# Fitting an antibody to a Nostoc peptidoglycan-binding domain

The target is a peptidoglycan-binding domain-containing protein from an unclassified Nostoc, possibly just one domain of it.

Target sequence: MNRFNGLQLGDSGLRVKQLQQQLKDIGLYTDAIDGKLSESVKNAIVNFQTSKKMQADGIVGIKTWVALLWI

The binder is an antibody Fv, a pair of heavy and light variable domains.

Starting design: VH: DVQLVESGGGLVQPGGSRKLSCAASGFTFSEYGMHWVRQAPEMGLEWVAYIVFNGILKYYGDTVKGRFTISRDNPKNTLFLQMTSLRSEDTAMYYCARGRERLGGERNGEYYWGQGTSVTVSS VL: NIMLTQSPSSLAVSAGERVTMSCKSTQSLLYELKNRNRLAWYQQKPGQSPKLLIYWASTRQSGVPDRFTGSGSGTDFTLTINSVQPEDLAVYYCHQDYSGHTFGGGTKLEIK

Folding the sequences together gives this model.
């Protein structure tokens, strides 16, 4: 299965850990940095997407990643 | 300038409840995440809770999860900590602290601290 | 959870002496994406709120004298005061926010 759908609830691994670190760095997340995309991580993603006036689906695709890194 | 003034502490019996307030001034309150941190007498510091700038997301330390609720009233520049099911180990000086400005890169440990309000949980 | 162990718990030195104190973490605090250790040092003088001295393990906060130096990486960190002054009487805490938030137990510095 490809990863073209982006990171979402239930995913795990190094890229999720990097996502958690970035969300913490911008003040939206302060739960565990454990590489597990939990409900807490999803809620932080949705908060970010809403604050940037993006589709707030809790899925980190290319557009969300670019916005996160542009910070 | 920047001021954080905590209030609402005092003596309370085990099992009781208490709501702390933190009045903020000298900065745009709604642009910052906010923390509660406590310090037990003659003990170290313990992080308690964090609320994001818009109040939607809240995070808690393991020792208070399920018993304490952090909240904010941005129009009134006020942060709150609702404490319930209080235990003797909750006895501490409670500080509010300003975190990072919204969506800014976070330096580790960059807080602006109030002077604290004391909570004593004793029979 | 990440635990921080500080040592010694207390020490007393004469003004002008060099002091080192240790903070050890149960897990690496190295934030690999940004190559930064999420370790800070605070000073708390009697009757005062904590004051940030060092962040990212080794960066001095603005207004902090250069006699304060932070070093270390990963799990082992050191705060050094190169020539202790009487006003340095305080408890010194390390703090991590790599994952959650944890403070060390503190090192009490007394000046003889």
């Amino acid at each position: 299965m490809n990863r073209f759908n982006g990171l979402q609830l239930g995913d795990s691994g190094l890229r999720v850990k990097q996502l958690q670190q970035q969300l913490k760095d911008i003040g939206l997340y302060t739960d565990a940095i454990d590489g597990k995309l939990s409900e807490s991580v999803k809620n932080a993603i949705v908060n970010f997407q809403t604050s940037k006036k993006m589709q707030a689906d809790g899925i980190v695709g290319i557009k969300t990643w670019v916005a996160l890194l542009w910070i | 300038d920047v001021q954080l003034v905590e209030s609402g502490g005092g003596l309370v019996q085990p099992g009781g409840s208490r709501k702390l307030s933190c009045a903020a001034s000298g900065f745009t309150f709604s642009e910052y995440g906010m923390h509660w941190v406590r310090q037990a007498p003659e003990m170290g510091l313990e992080w308690v809770a964090y609320i994001v700038f818009n109040g939607i997301l809240k995070y808690y330390g393991d020792t208070v999860k399920g018993r304490f609720t952090i909240s904010r009233d941005n129009p009134k520049n006020t942060l709150f900590l609702q404490m319930t099911s209080l235990r003797s180990e909750d006895t501490a000086m409670y500080y509010c602290a300003r975190g990072r400005e919204r969506l800014g890169g976070e330096r580790n440990g960059e807080y602006y601290w109030g002077q604290g309000t004391s909570v004593t949980v004793s029979s | 959870n990440i635990m921080l162990t500080q040592s010694p718990s207390s020490l007393a030195v004469s003004a002008g002496e060099r002091v080192t104190m240790s903070c050890k973490s149960t897990q690496s605090l190295l934030y690999e994406l940004k190559n930064r250790n999420r370790l800070a040092w605070y000073q708390q003088k009697p009757g005062q709120s904590p004051k940030l001295l060092i962040y990212w393990a080794s960066t001095r906060q603005s207004g902090v004298p250069d006699r304060f130096t932070g070093s270390g990486s990963g799990t082992d960190f050191t705060l050094t005061i190169n020539s202790v002054q009487p006003e340095d009487l305080a408890v010194y805490y390390c703090h991590q926010d790599y994952s959650g938030h944890t403070f060390g137990g503190g090192t009490k510095l007394e000046i003889k």

The site spans a helix carrying K17, Q21, K24 and D25, a loop from G27 to I33, and a second helix that includes N47. Binder residues take the prefix H: for the heavy chain or L: for the light chain, and unprefixed residues belong to the target. Numbering is sequential along each chain and follows no antibody scheme.

Every structure and every effect on binding here is computed, not measured. Each mutant is made from the running best and compared with it.

## The CDR3 loops and their neighbours

H:I56 only grazes N47, and H:R100 has no stable contact with the target. Does the mutant with H:I56N and H:R100Q still hold onto the target as well as before?

Prediction: Yes, and even better, so both swaps are carried forward. H:Q100 hydrogen-bonds to the K24 backbone and rests against G27. H:N56 still just brushes N47, while H:N54 loses its hydrogen bond to that residue. The glutamine's new foothold is the likelier source of the gain, but the two swaps are not separated.

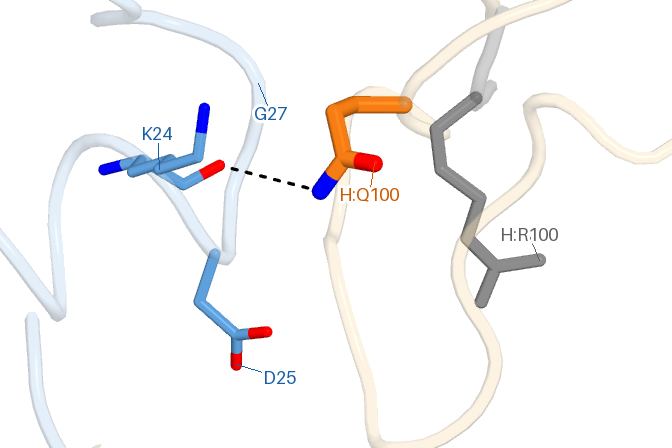
H:R100Q near K24, D25 and G27, with the old side chain in gray, the new one in orange and target residues in blue. Each close-up shows one of several predicted models, with close polar atoms joined by dashes; a bond that most other predictions lack is treated as absent in the text.

L:Y31 lies against Q21 and D25, while L:Y98 hydrogen-bonds to K17 and touches I33. Is the pair L:Y31I and L:Y98G positive, negative or null for affinity?

Prediction: Strongly negative, most likely. L:I31 touches Q21 and I33, but L:G98 only skims D31, A32 and I33. Nearby, L:L33 loses its packing with Q22, and L:D97 with K24. Glycine leaves no side chain to cover I33 and may loosen the loop, though either swap could contribute.

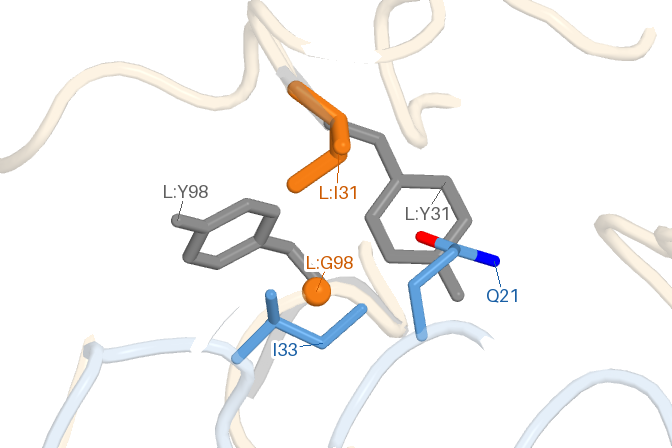
L:Y31I and L:Y98G beside Q21 and I33, with the old binder overlaid on the new pose.

H:R102 makes only glancing contact with I26. Is H:R102Y a swap I'd regret ordering?

Prediction: No, it improves binding and joins the running best. The tyrosine sits against L28 and S51 and hydrogen-bonds to S51. Next door, H:L103 gains contact with F48 and K52, and H:E106 settles against D25. A ring tipped with a hydroxyl seems well matched to a patch where a leucine lies beside a serine.

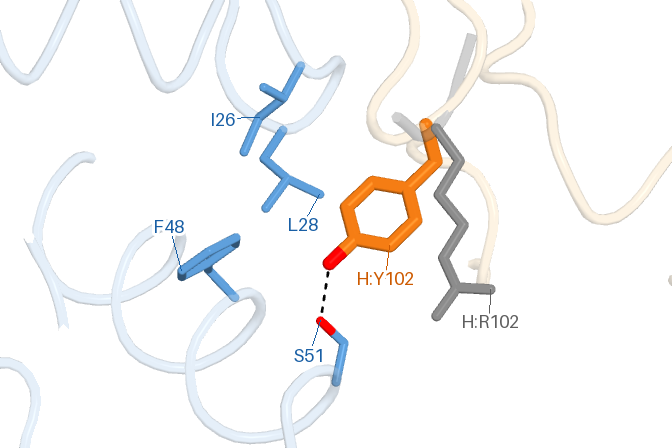
H:R102Y among I26, L28, F48 and S51.

L:D97 leans on K24 and hydrogen-bonds to it through its own backbone. As far as binding goes, is L:D97R one to keep or toss?

Prediction: Toss; binding worsens sharply. The backbone bond survives, but the packing with K24 does not. H:Y102 picks up I26, while H:Y50 slips off G27 and H:E106 off D25. A long, positive side chain is probably unwelcome beside the target's lysine, where aspartate offers the opposite charge.

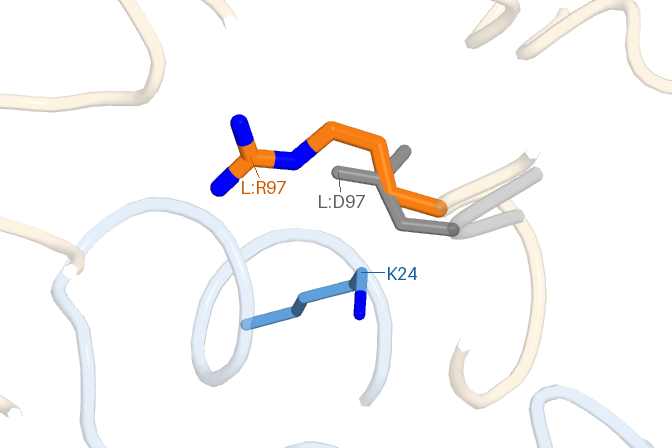
L:D97R next to K24.

In the running best, H:N54 is again hydrogen-bonded to N47, and H:Y102 engages L28 and S51. With H:N54L and H:Y102I, is the target held as well as before?

Prediction: No, it is held less well. H:L54 hardly reaches N47, although H:N56 takes over the hydrogen bond. H:I102 touches G27 and L28 but not S51, and H:L103 loses K52. Both swaps remove a polar group. Since a neighbour makes up for the one at H:54, the missing tyrosine is the more plausible cause, though it is not isolated.

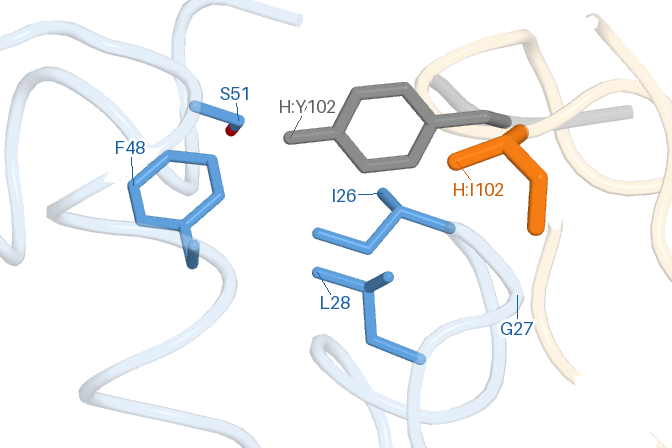
H:Y102I with I26, G27, L28, F48 and S51.

## CDR-H2 and CDR-L3 along the target's loop

H:Y59 stretches along L28, Y29, T30 and D31 and hydrogen-bonds to the L28 backbone. L:G100 lightly brushes K24, T30 and D31. Would you rate H:Y59D with L:G100V as positive, negative or null for affinity?

Prediction: Very negative, most likely. H:D59 gives up the ring's contacts and puts a negative charge near D31, while L:V100 meets A32. H:W47 loses T30 and H:Y50 loses G27, and new contacts from H:L57 and L:Y98 do not compensate. Lost coverage and charge repulsion could explain the drop, but the valine may share the blame.

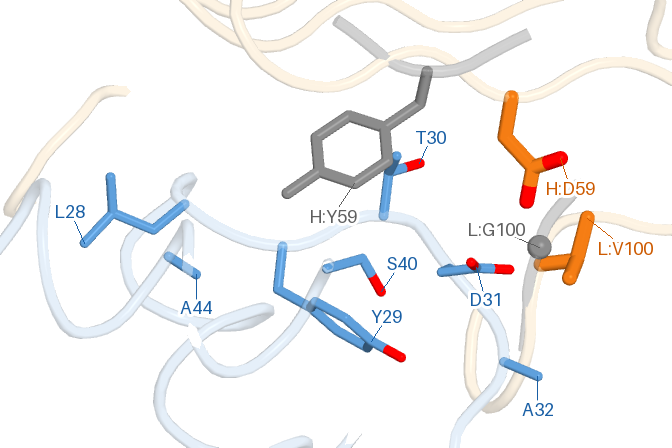
H:Y59D and L:G100V by the target's L28 to A32 stretch.

H:F53 rests on L28, and H:N54 hydrogen-bonds to N47. Would I regret ordering H:F53L together with H:N54D?

Prediction: Probably; binding gets worse. H:D54 keeps the bond to N47, but H:L53 scarcely reaches L28. H:Y102 also loses its packing with S51, and H:L103 with F48 and K52. The contacts point toward the missing phenyl ring, although this mutant cannot separate the swaps.

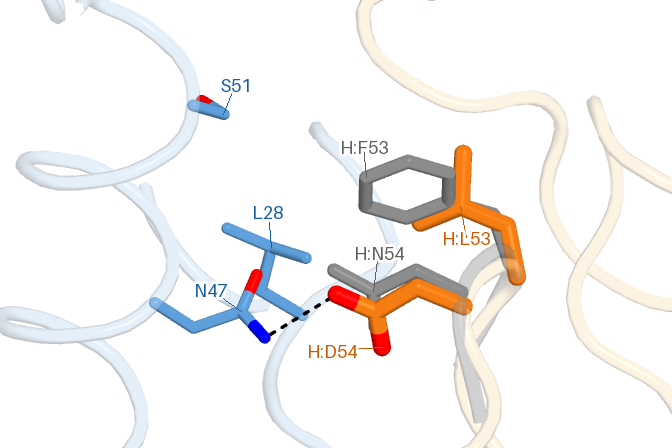
H:F53L and H:N54D near L28, N47 and S51.

H:Y50 covers G27 and T30 and hydrogen-bonds to the G27 backbone. Should H:Y50R be kept or tossed?

Prediction: Toss; binding is much weaker. Arginine keeps the G27 bond and adds one to T30, and the light chain gains contacts with K24 and T30. Yet the ring's packing is gone, H:Y59 loses its packing with L28, and H:Q100 with D25 and G27. This spot appears to need a flat surface against the loop, which extra hydrogen bonds do not replace.

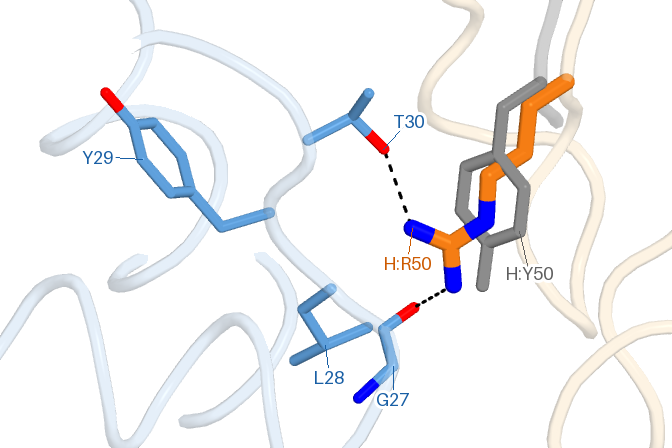
H:Y50R alongside G27, L28, Y29 and T30.

L:S99 touches I33 and hydrogen-bonds to its backbone. Does the L:S99T mutant grip the target as well as before?

Prediction: No, its grip is weaker. Threonine preserves the hydrogen bond but leans on A32 in place of I33. The added methyl may fit awkwardly so close to the loop, but the contacts offer no clear explanation.

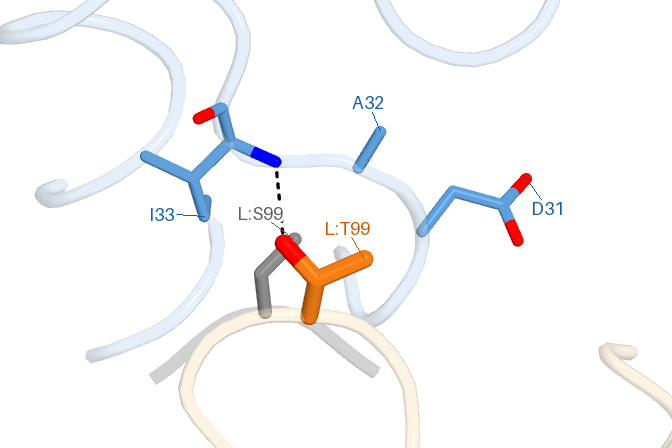
L:S99T beside D31, A32 and I33.

H:F53 has L28 as its partner. Is H:F53L, this time alone, positive, negative or null for affinity?

Prediction: Negative, most likely. Leucine again falls almost out of reach of L28, and H:E106 loses its packing with D25. This swap is enough to incur a penalty without H:N54D, which suggests that the ring's reach matters and that hydrophobicity alone is insufficient.

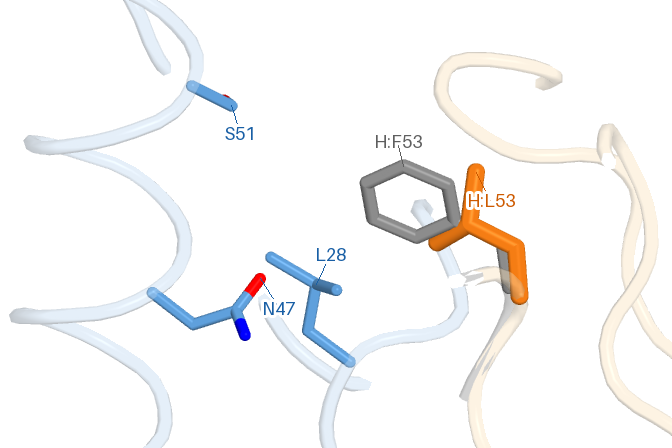
H:F53L with L28, N47 and S51.

## Around I26 and T30

H:L103 nestles among I26, F48, K52 and I71, and its backbone hydrogen-bonds to that of I26. Is H:L103F an order I'd regret?

Prediction: Probably; binding declines. Phenylalanine keeps K52 and I71 but loses F48 and I26, including the backbone bond. The larger, rigid ring probably cannot settle closely enough for the two backbones to pair.

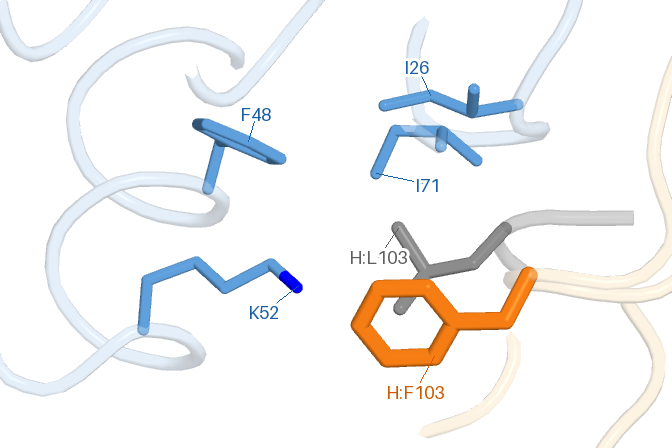
H:L103F among I26, F48, K52 and I71.

H:Q100 now hydrogen-bonds to the D25 backbone and lies along D25, I26 and G27, while H:Y102 holds L28 and S51. Keep or toss H:Q100R with H:Y102D?

Prediction: Toss; binding worsens. The restored arginine retains D25 but loses I26 and G27. H:D102 touches only G27, and H:L103 trades K52 and I71 for L28. A short, charged side chain seems a poor substitute for tyrosine here, although the two swaps cannot be weighed separately.

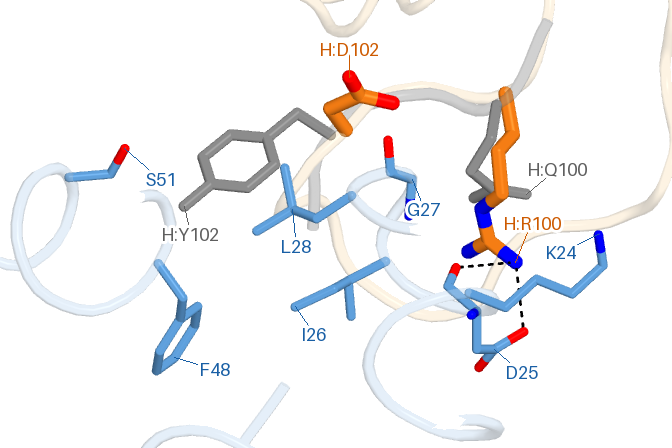
H:Q100R and H:Y102D near K24 to L28, F48 and S51.

H:Y59 lines the loop from L28 to D31, and L:H101 both touches and hydrogen-bonds to T30. Does the mutant with H:Y59S and L:H101Q hold on as well as before?

Prediction: No, it holds on far less well. H:S59 hydrogen-bonds to D31 and L:Q101 to T30, but neither keeps the old packing. H:W47 loses T30, and H:Y50 its packing with G27. Both mutants lacking H:Y59 do badly, with or without an added negative charge, which suggests that the ring itself matters. Each, however, carries a second swap.

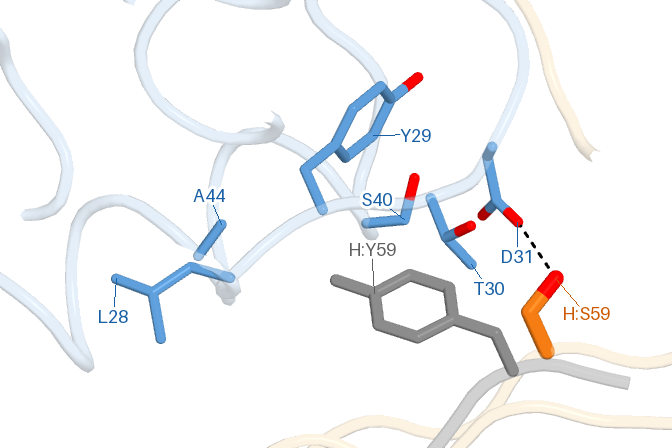
H:Y59S next to L28, Y29, T30 and D31.

## CDR-L1 at the Q21 helix

In the running best, L:Y31 lies against Q21. How would you rate L:Y31T for affinity: positive, negative or null?

Prediction: Positive, most likely, and the swap is carried forward. Threonine still touches Q21. Its neighbour L:E32 gains contact with L14 and K17 and a backbone hydrogen bond to Q21, while L:Y98 loses its bond to K17. The smaller side chain may let the loop draw closer to the helix. The ring at L:31 thus looks dispensable, which casts more suspicion on L:Y98G in the earlier pair, though isoleucine need not behave like threonine.

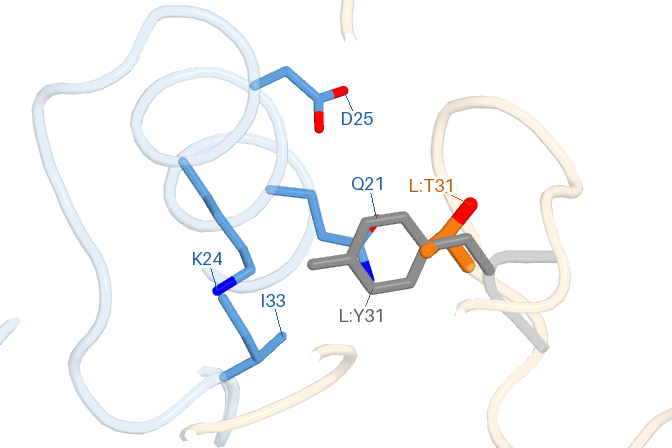
L:Y31T with Q21, K24, D25 and I33.

L:E32 touches L14, forms a salt bridge with K17 and hydrogen-bonds to Q21 through both side chain and backbone. L:Y98 rests on I33. Would I regret ordering L:E32Y with L:Y98W?

Prediction: Probably; binding gets weaker. L:Y32 lies against L14, K17 and Q21 and keeps the backbone bond, but the salt bridge and side-chain hydrogen bond disappear. L:L33 also loses Q21 and Q22. L:W98 still touches I33, so the lost glutamate is the likelier cause, though it is not tested alone.

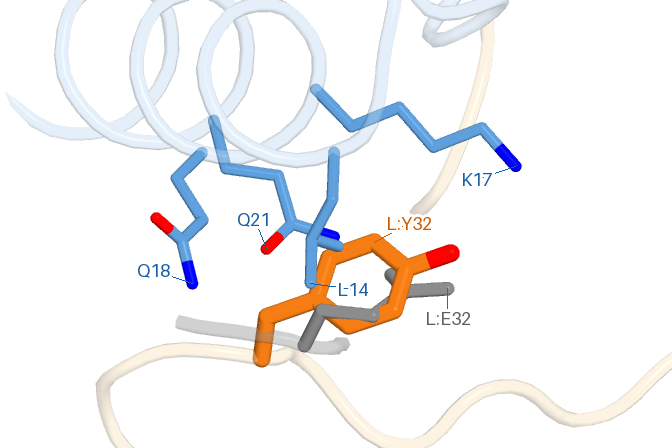
L:E32Y facing L14, K17, Q18 and Q21.

## The whole interface

The best design overall carries H:I56N, H:R100Q, H:R102Y and L:Y31T. It is predicted to bind far better than the starting design, and its interface is modelled with confidence.

Final design: VH: DVQLVESGGGLVQPGGSRKLSCAASGFTFSEYGMHWVRQAPEMGLEWVAYIVFNGNLKYYGDTVKGRFTISRDNPKNTLFLQMTSLRSEDTAMYYCARGQEYLGGERNGEYYWGQGTSVTVSS VL: NIMLTQSPSSLAVSAGERVTMSCKSTQSLLTELKNRNRLAWYQQKPGQSPKLLIYWASTRQSGVPDRFTGSGSGTDFTLTINSVQPEDLAVYYCHQDYSGHTFGGGTKLEIK

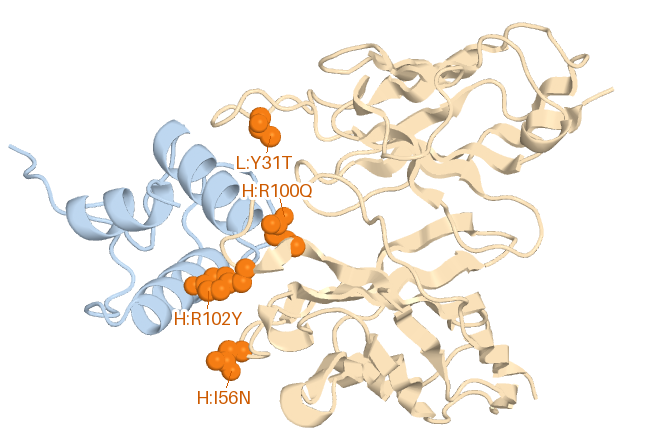
The final complex, with the target in pale blue, the binder in pale orange and the side chains that differ from the start as orange spheres.

Along the target's loop, the predictions favor aromatic coverage: H:Y50 over G27 and T30, H:F53 on L28 and, on evidence from paired swaps, H:Y59 along L28 to D31 and L:Y98 on I33. Serine is preferred to threonine at L:99, beside the I33 backbone.

In CDR-H3 they favor tyrosine at H:102 to span L28 and S51, leucine at H:103 to fit against I26 and F48, and probably glutamine at H:100 to follow the backbone around D25.

At the Q21 helix they favor a small threonine at L:31 and complementary charges, with L:D97 near K24 and probably L:E32 opposite K17. L:K34 and L:R38 form modelled salt bridges with D25, although neither is varied.

The predictions argue against trading the loop-facing rings for smaller or charged side chains, even when hydrogen bonds remain. They also disfavor a positive charge at L:97 and extra bulk at H:103 or L:99, where the binder sits close to the target's backbone.